# A helical minibinder against a phage tail assembly chaperone

A single tyrosine is the only aromatic residue in the site examined here. It sits on a helix of the target, a tail assembly chaperone protein from an unclassified Caudoviricetes phage, among leucines, threonines and a proline. The sequence used may be just one domain of the protein.

Target: MVILNLDKPRELKFSHKAMRQFCALTKTSVPELREAVQRYDLMATAVYCMLAAQDSSLTPNQVEDMLDELPVLEVYTKAVEAVSEALQGDEDAKEAPENEEENPPAAAGAGKEA

Starting minibinder, 72 residues: QTLMERLLERIDAAEEEGFSKSERINLKMQAWQLVENGASSAQVRAHFEGLKTERSKELFLELAREIRRAQQ

Co-folded model of the target and the binder:
């Protein structure tokens, strides 16, 4: 769960609704999402879509004002995490790391932290 | 073609009228919010007063008429 502390704690979740809106607004395809959010202007739009999907009263200007009160790197990092959860969560479960050992890998090399 | 799709497409076509990509995305967000909330014609008109330019107002009047028709 990705939380961004704005006027109150708010979840950043790239739900189907948020993703559909983001792609429609920016003309981004789903395969392009990871690259798109690397651009600050599109990253801010993605954050808006994620927030508005859960609170339809939010306006774009309100979200922009709230984001201006946070470090840019924090907002960016959280947005990237939310995109990764939306795109990789299911994939990670399936593609899994299967191979090596099990997570919580106890530990196999790189897997030990996960 | 849905009401939402028509509105977004109309705003994107406004590129030829000098609306930047950022302006178009912002207007599309506003239009999306109004449609999702079932905004009345009066609420849509009140929304215009926040717009800064005559071209934005004219564009939004066009969108407001589309929204009103779809709600009838």
């Amino acid at each position: 769960m990705v939380i961004l502390n704005l006027d109150k704690p708010r979840e950043l979740k790239f739900s189907h609704k948020a993703m559909r809106q983001f792609c429609a607004l920016t003309k981004t395809s789903v395969p392009e999402l990871r690259e798109a959010v690397q651009r600050y202007d599109l990253m801010a739009t993605a954050v808006y879509c994620m927030l508005a999907a859960q609170d339809s009263s939010l306006t774009p200007n309100q979200v922009e004002d709230m984001l201006d009160e946070l470090p840019v790197l924090e907002v960016y990092t959280k947005a990237v995490e939310a995109v990764s959860e939306a795109l990789q969560g299911d994939e990670d479960a399936k593609e899994a790391p299967e191979n090596e050992e099990e997570n919580p890998p106890a530990a196999a090399g790189a897997g030990k932290e996960a | 073609q849905t009401l939402m799709e028509r509105l977004l497409e109309r705003i994107d076509a406004a590129e030829e009228e000098g609306f930047s990509k950022s302006e178009r995305i912002n207007l599309k967000m506003q239009a999306w919010q109004l449609v999702e909330n079932g905004a009345s014609s009066a609420q849509v008109r009140a929304h215009f007063e926040g717009l800064k330019t005559e071209r934005s107002k004219e564009l939004f009047l066009e969108l407001a008429r589309e929204i009103r028709r779809a709600q009838q």

All structures were computed, and every effect on binding was judged from those models rather than measured.

The starting binder met the target mainly through helix 2. Its I25 lay against target T45, and its M29 among target L25, T45, Y48 and P60, while its W32 covered target R20, Q21 and A24. Binder K28 and Q33 made hydrogen bonds to the target's backbone, and D12 on helix 1 paired with target K27.

Each variant carried one swap in the binder and was compared with the parent, meaning the best design up to that point.

## 1. L8F

L8, on the binder's first helix, only grazed target A24. With phenylalanine there, predicted binding was judged worse than the parent's.

The variant had no reliable placement on the target, so no new contacts could be read. The rigid ring may have fitted poorly, although such a light original contact explained little. The swap was dropped.

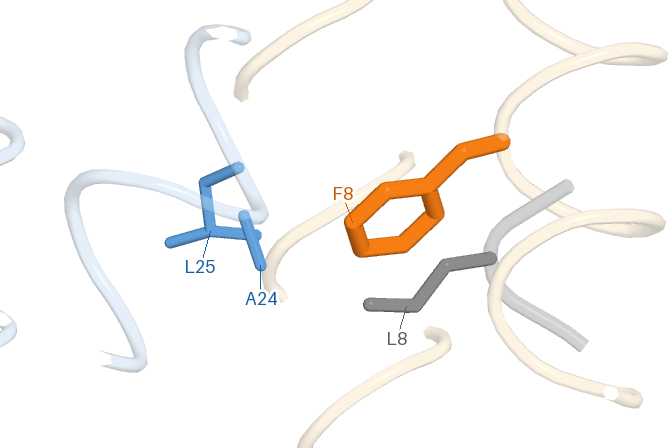
L8F beside target A24 and L25, with the old side chain in gray, the new one in orange and target residues in blue. Throughout, dashed lines are the polar contacts of just the one model drawn; the description keeps to bonds found in a majority of the models.

## 2. E36K

Binder E36, on helix 2, made glancing contact with target K17. When it became lysine, predicted binding deteriorated relative to the parent.

The models gave no dependable complex. Reversing the charge would have put one lysine near another, so repulsion was a plausible cause. E36 stayed.

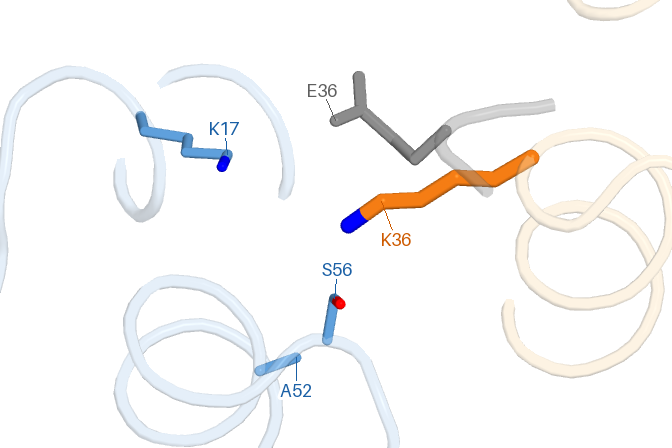
E36K with target K17, A52 and S56.

## 3. D12A

D12, on binder helix 1, formed a salt bridge with K27 in a target loop. Introducing alanine gave looser predicted binding.

No trustworthy pose emerged. A methyl group cannot pair with lysine, which suggested that the starting arrangement relied on this charge. The parent was retained.

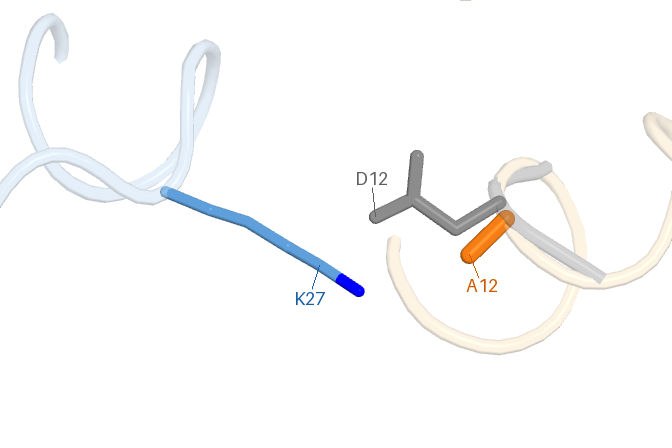
D12A near target K27, with the variant laid onto the parent's pose.

## 4. L8V

Here valine replaced the helix 1 leucine that brushed target A24. Placed in the parent, it shifted predicted binding unfavorably.

The binder's position again became uncertain. Valine is shorter than leucine and less comfortable in a helix. With both a larger and a smaller side chain faring poorly, excess bulk could not be the whole explanation. L8 remained.

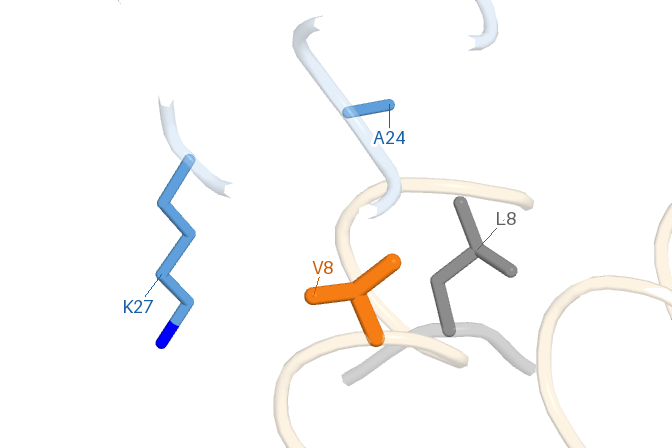
L8V with target A24 and K27.

## 5. D12R

This swap put arginine in place of the binder aspartate that paired with target K27. Set against the parent, the variant was predicted to bind worse.

It lacked a credible pose. Arginine might have repelled K27, but the simplest inference covering alanine too was that both removed the negative charge. The swap was discarded.

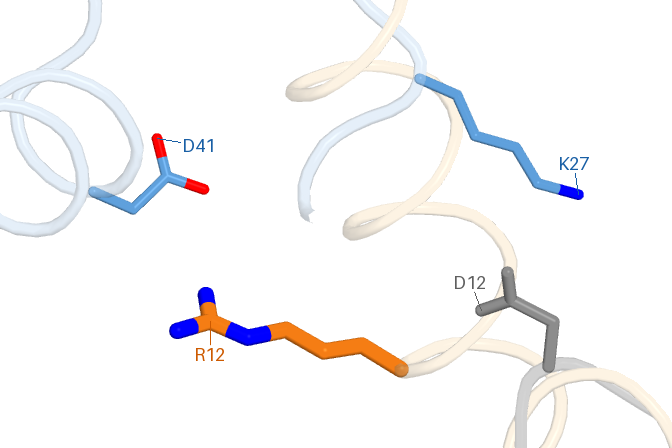
D12R with target K27 and D41, the variant laid onto the parent's pose.

## 6. K21I

K21, near the start of binder helix 2, lightly touched target T26. With isoleucine there, predicted binding persisted essentially unchanged.

The new side chain skimmed target D41 instead. Exchanging a charged residue for a hydrophobic one with so little effect suggested a peripheral position in this pose. The parent kept K21.

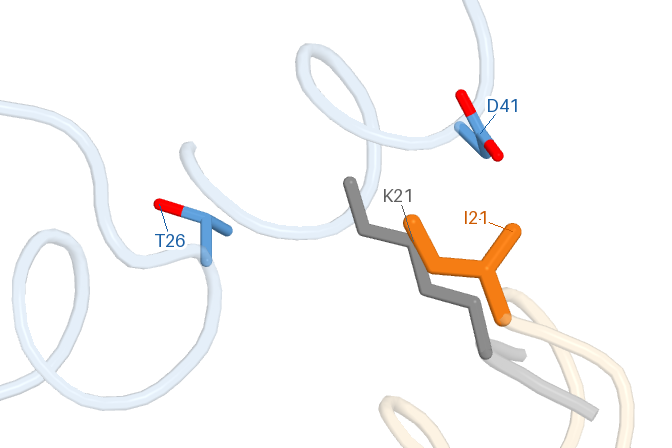
K21I with target T26 and D41.

## 7. L8R

Binder L8, with its slight contact to target A24, was changed to the long, charged arginine. The models then showed looser binding.

They offered no firm placement. Aromatic, small and charged replacements had all fallen short, so leucine's particular shape may have mattered, perhaps in seating helix 1 within the binder. Its target contact did not account for this sensitivity. L8 was kept.

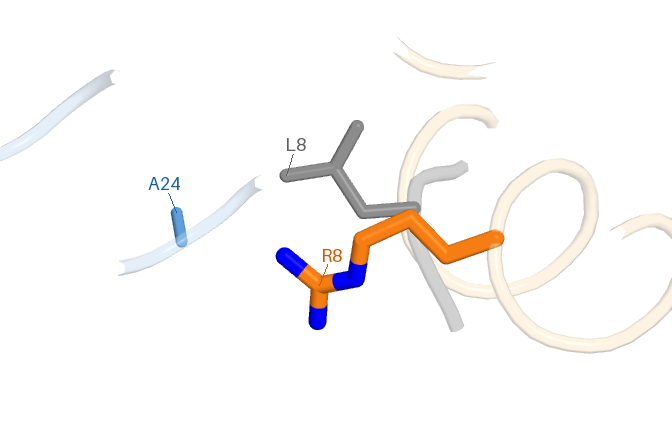
L8R beside target A24.

## 8. E36H

Histidine took the place of binder E36, at the edge of target K17. The swap moved predicted binding in an unfavorable direction.

No convincing complex was obtained. Histidine is mostly uncharged at neutral pH, so repulsion was unlikely to explain both this result and the lysine one. Loss of glutamate's attraction to K17 fitted both. The parent stood.

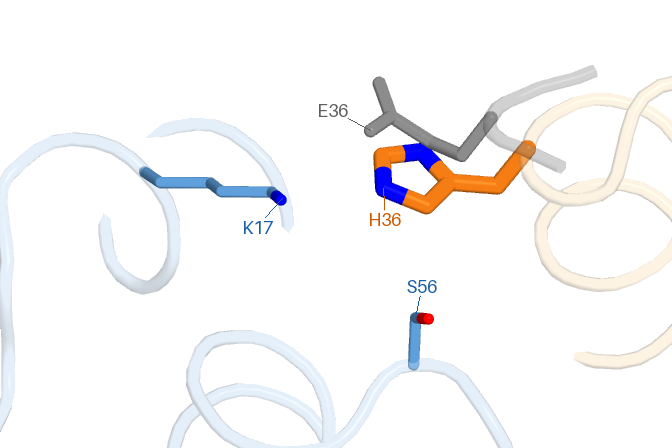
E36H with target K17 and S56.

## 9. E36N

The same binder glutamate, just within reach of target K17, became asparagine. Compared with the parent, its modelled binding was judged worse.

The pose was unresolved. Asparagine is polar but shorter and neutral, and all three replacements had removed an acid from near a target lysine. Charge attraction can act without close contact, which may be why E36 mattered. It was retained.

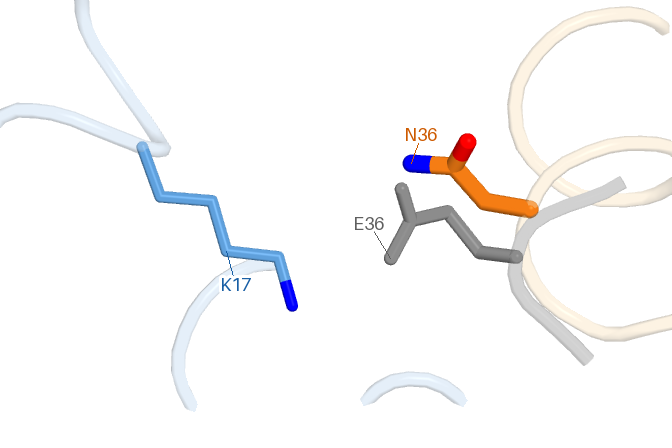
E36N beside target K17.

## 10. K28W

K28, on binder helix 2, lay against target L25 and hydrogen-bonded to its backbone. With tryptophan substituted, predicted binding declined.

The variant found no well-defined position. Lysine offers a flexible hydrocarbon stem for packing and an amino tip for a backbone carbonyl, and a rigid indole probably could not do both jobs. K28 stayed.

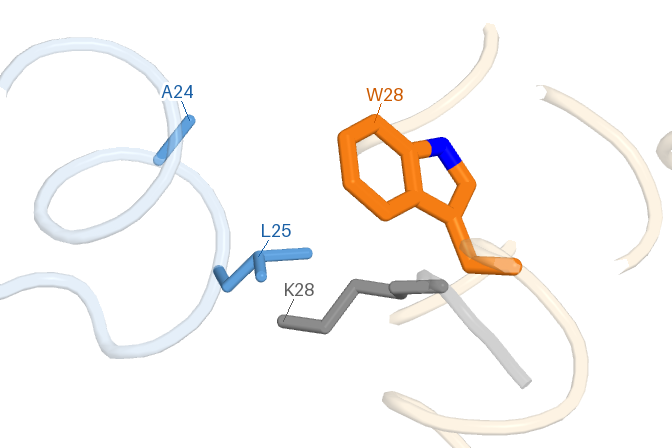
K28W with target A24 and L25, the variant laid onto the parent's pose.

## 11. I25N

Binder I25, on helix 2, rested on target T45. Introducing asparagine led to weaker predicted binding.

No reliable interface remained to inspect. A polar amide probably made a poor substitute for a branched hydrocarbon against this largely nonpolar patch. The swap was not carried forward.

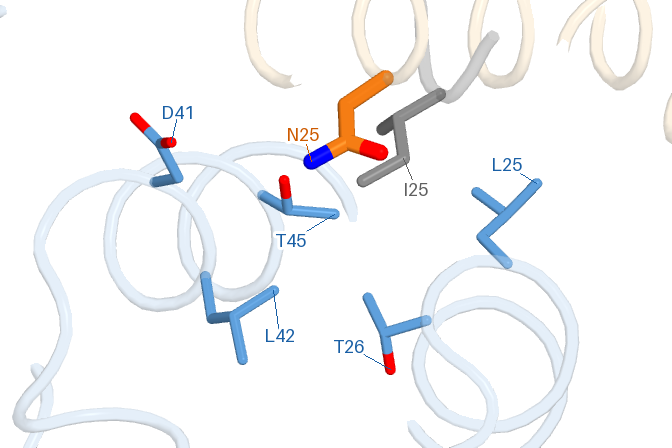
I25N with target L25, T26, D41, L42 and T45.

## 12. M29L

M29, in the middle of binder helix 2, nestled among target L25, T45, Y48 and P60. Leucine in its place shifted expected binding unfavorably.

The complex could not be modelled with confidence. Leucine is hydrophobic too, but it is shorter and branched, so the hollow may have required methionine's slender, flexible chain. M29 was kept.

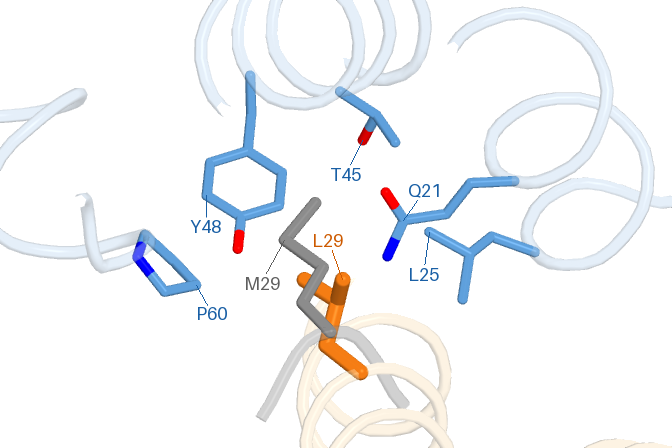
M29L with target Q21, L25, T45, Y48 and P60.

## 13. M29F

Phenylalanine replaced the binder methionine surrounded by target L25, T45, Y48 and P60. This variant was judged to bind worse than the parent in the models.

Its placement was uncertain, with no evidence that the ring stacked on target Y48. Together with the leucine result, this suggested that shape mattered here beyond hydrophobicity. The parent was unchanged.

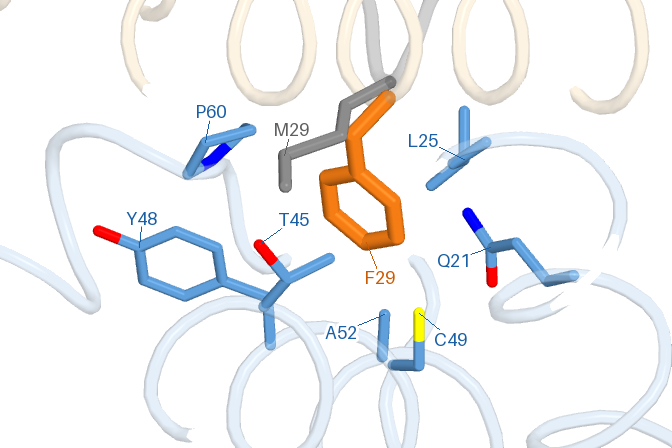
M29F among target residues including L25, T45, Y48 and P60.

## 14. I25Y

The binder isoleucine lying on target T45 was exchanged for tyrosine. Relative to the parent, predicted binding deteriorated.

No dependable pose was found. Both this ring and the earlier amide gave up a compact aliphatic shape, which the starting pose seemed to need. With so many different swaps unsettling it, that pose may also simply have been fragile. I25 remained.

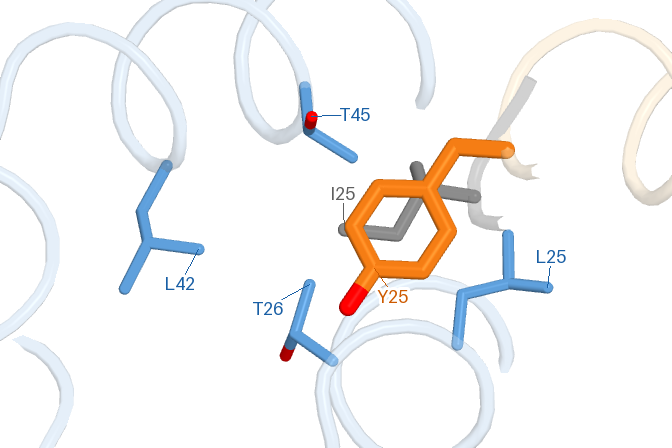
I25Y with target L25, T26, L42 and T45.

## 15. Q30S

Q30, on binder helix 2, had no consistent contact with the target. Introducing serine gave much tighter predicted binding.

S30 only grazed target P60, but the whole binder shifted. Binder L8 and W32 gained packing against target L25, and binder Q33 gained a hydrogen bond to target Q21. The salt bridge from D12 to target K27 disappeared, as did the hydrogen bond from K28 to the target L25 backbone.

The serine's own contact could hardly explain so large a gain. A smaller side chain may have let helix 2 settle differently beside P60. The salt bridge that had seemed important was evidently dispensable in this pose. Q30S became the parent.

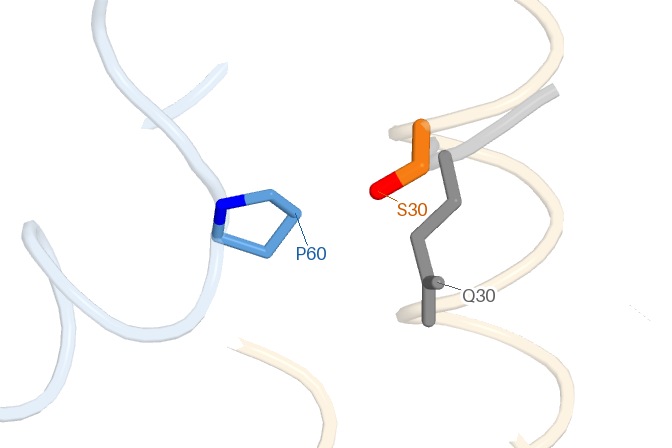
Q30S beside target P60.

## 16. H47N

In the Q30S parent, H47 on binder helix 3 lay against T59 in a target loop. Asparagine at this position shifted predicted binding strongly in the binder's favor.

N47 still packed against T59, and the pose moved again. Three hydrogen bonds to the target's backbone appeared: binder K28 to L25, binder Q33 to S57 and binder N37 to S56. Binder L8 lost its packing on target L25. Binder K21 lost a salt bridge with target D41, but also escaped the nearby like charge of target R39.

The smaller side chain may have allowed a closer fit along the loop, where exposed backbone offered partners for polar groups. The Q30S/H47N design became the parent.

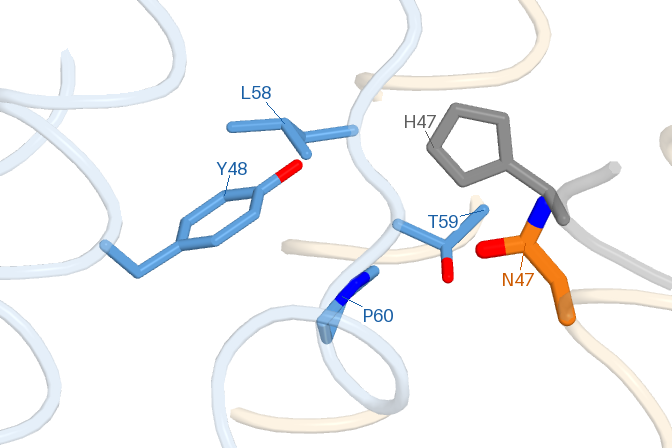
H47N with target Y48, L58, T59 and P60.

## 17. N37S

N37, on binder helix 2, hydrogen-bonded to the backbone of target S56. With serine there, predicted binding was judged about equivalent to the parent's.

S37 made only light contact with target S56 and S57. Meanwhile, binder Q33 moved its backbone hydrogen bond from target S57 to S56, which may have compensated. The parent kept N37.

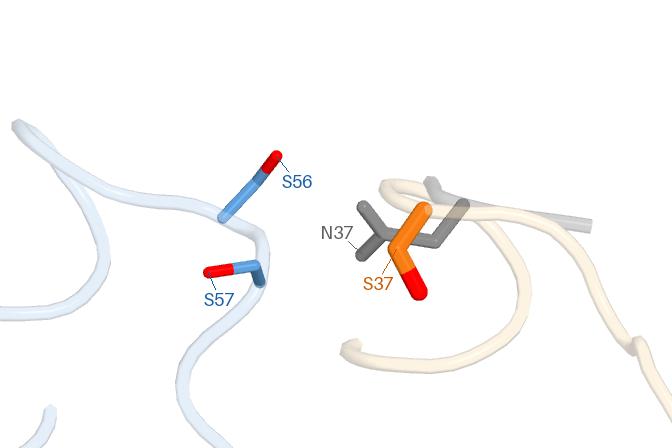
N37S with target S56 and S57.

## 18. W32F

W32, on binder helix 2, spread across target Q21, A24 and L25 in the parent. When it became phenylalanine, predicted binding deteriorated sharply.

The variant had no reliable pose. Phenylalanine kept the aromatic character but lacked tryptophan's second ring and its NH group. It probably covered too little of this stretch of target helix. W32 was retained.

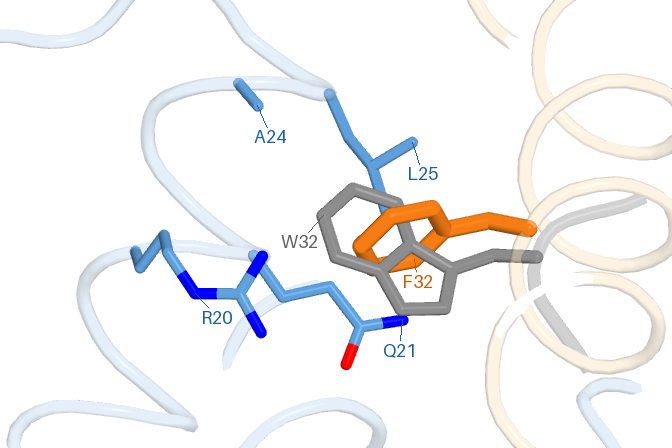
W32F with target R20, Q21, A24 and L25.

## What this target wants from a binder

The best design was Q30S/H47N, which had a confidently modelled interface and far better predicted binding than the start.

Final sequence: QTLMERLLERIDAAEEEGFSKSERINLKMSAWQLVENGASSAQVRANFEGLKTERSKELFLELAREIRRAQQ

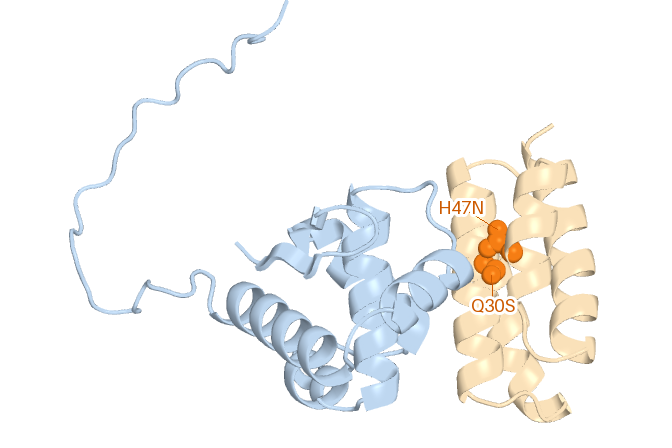
The final complex, with the target in pale blue, the binder in pale orange and the side chains that differ from the start as orange spheres.

The predictions favored an interface carried by binder helix 2. Position 32 called for tryptophan's broad ring over target Q21, A24 and L25, and position 29 for flexible methionine among target L25, Y48 and P60. At position 28, lysine both packed against target L25 and bonded to its backbone.

Along the target loop, the models favored modest, neutral polar side chains. Binder Q33 bonded to the backbone of target S57 and joined N47 against target T59, while binder N37 reached the backbone of target S56, though serine served about as well. Serine at binder position 30 and asparagine at 47 did much better than the larger originals, apparently by allowing a new pose. Binder K52 added an untested salt bridge with target E64.

The predictions argued against shrinking W32, putting a branched or aromatic residue at 29, or placing tryptophan at 28. They also disfavored the replacements tried for binder L8, I25, D12 and E36. Apart from W32F, those swaps were tested only in the starting design, so their lessons may not all transfer to the final pose.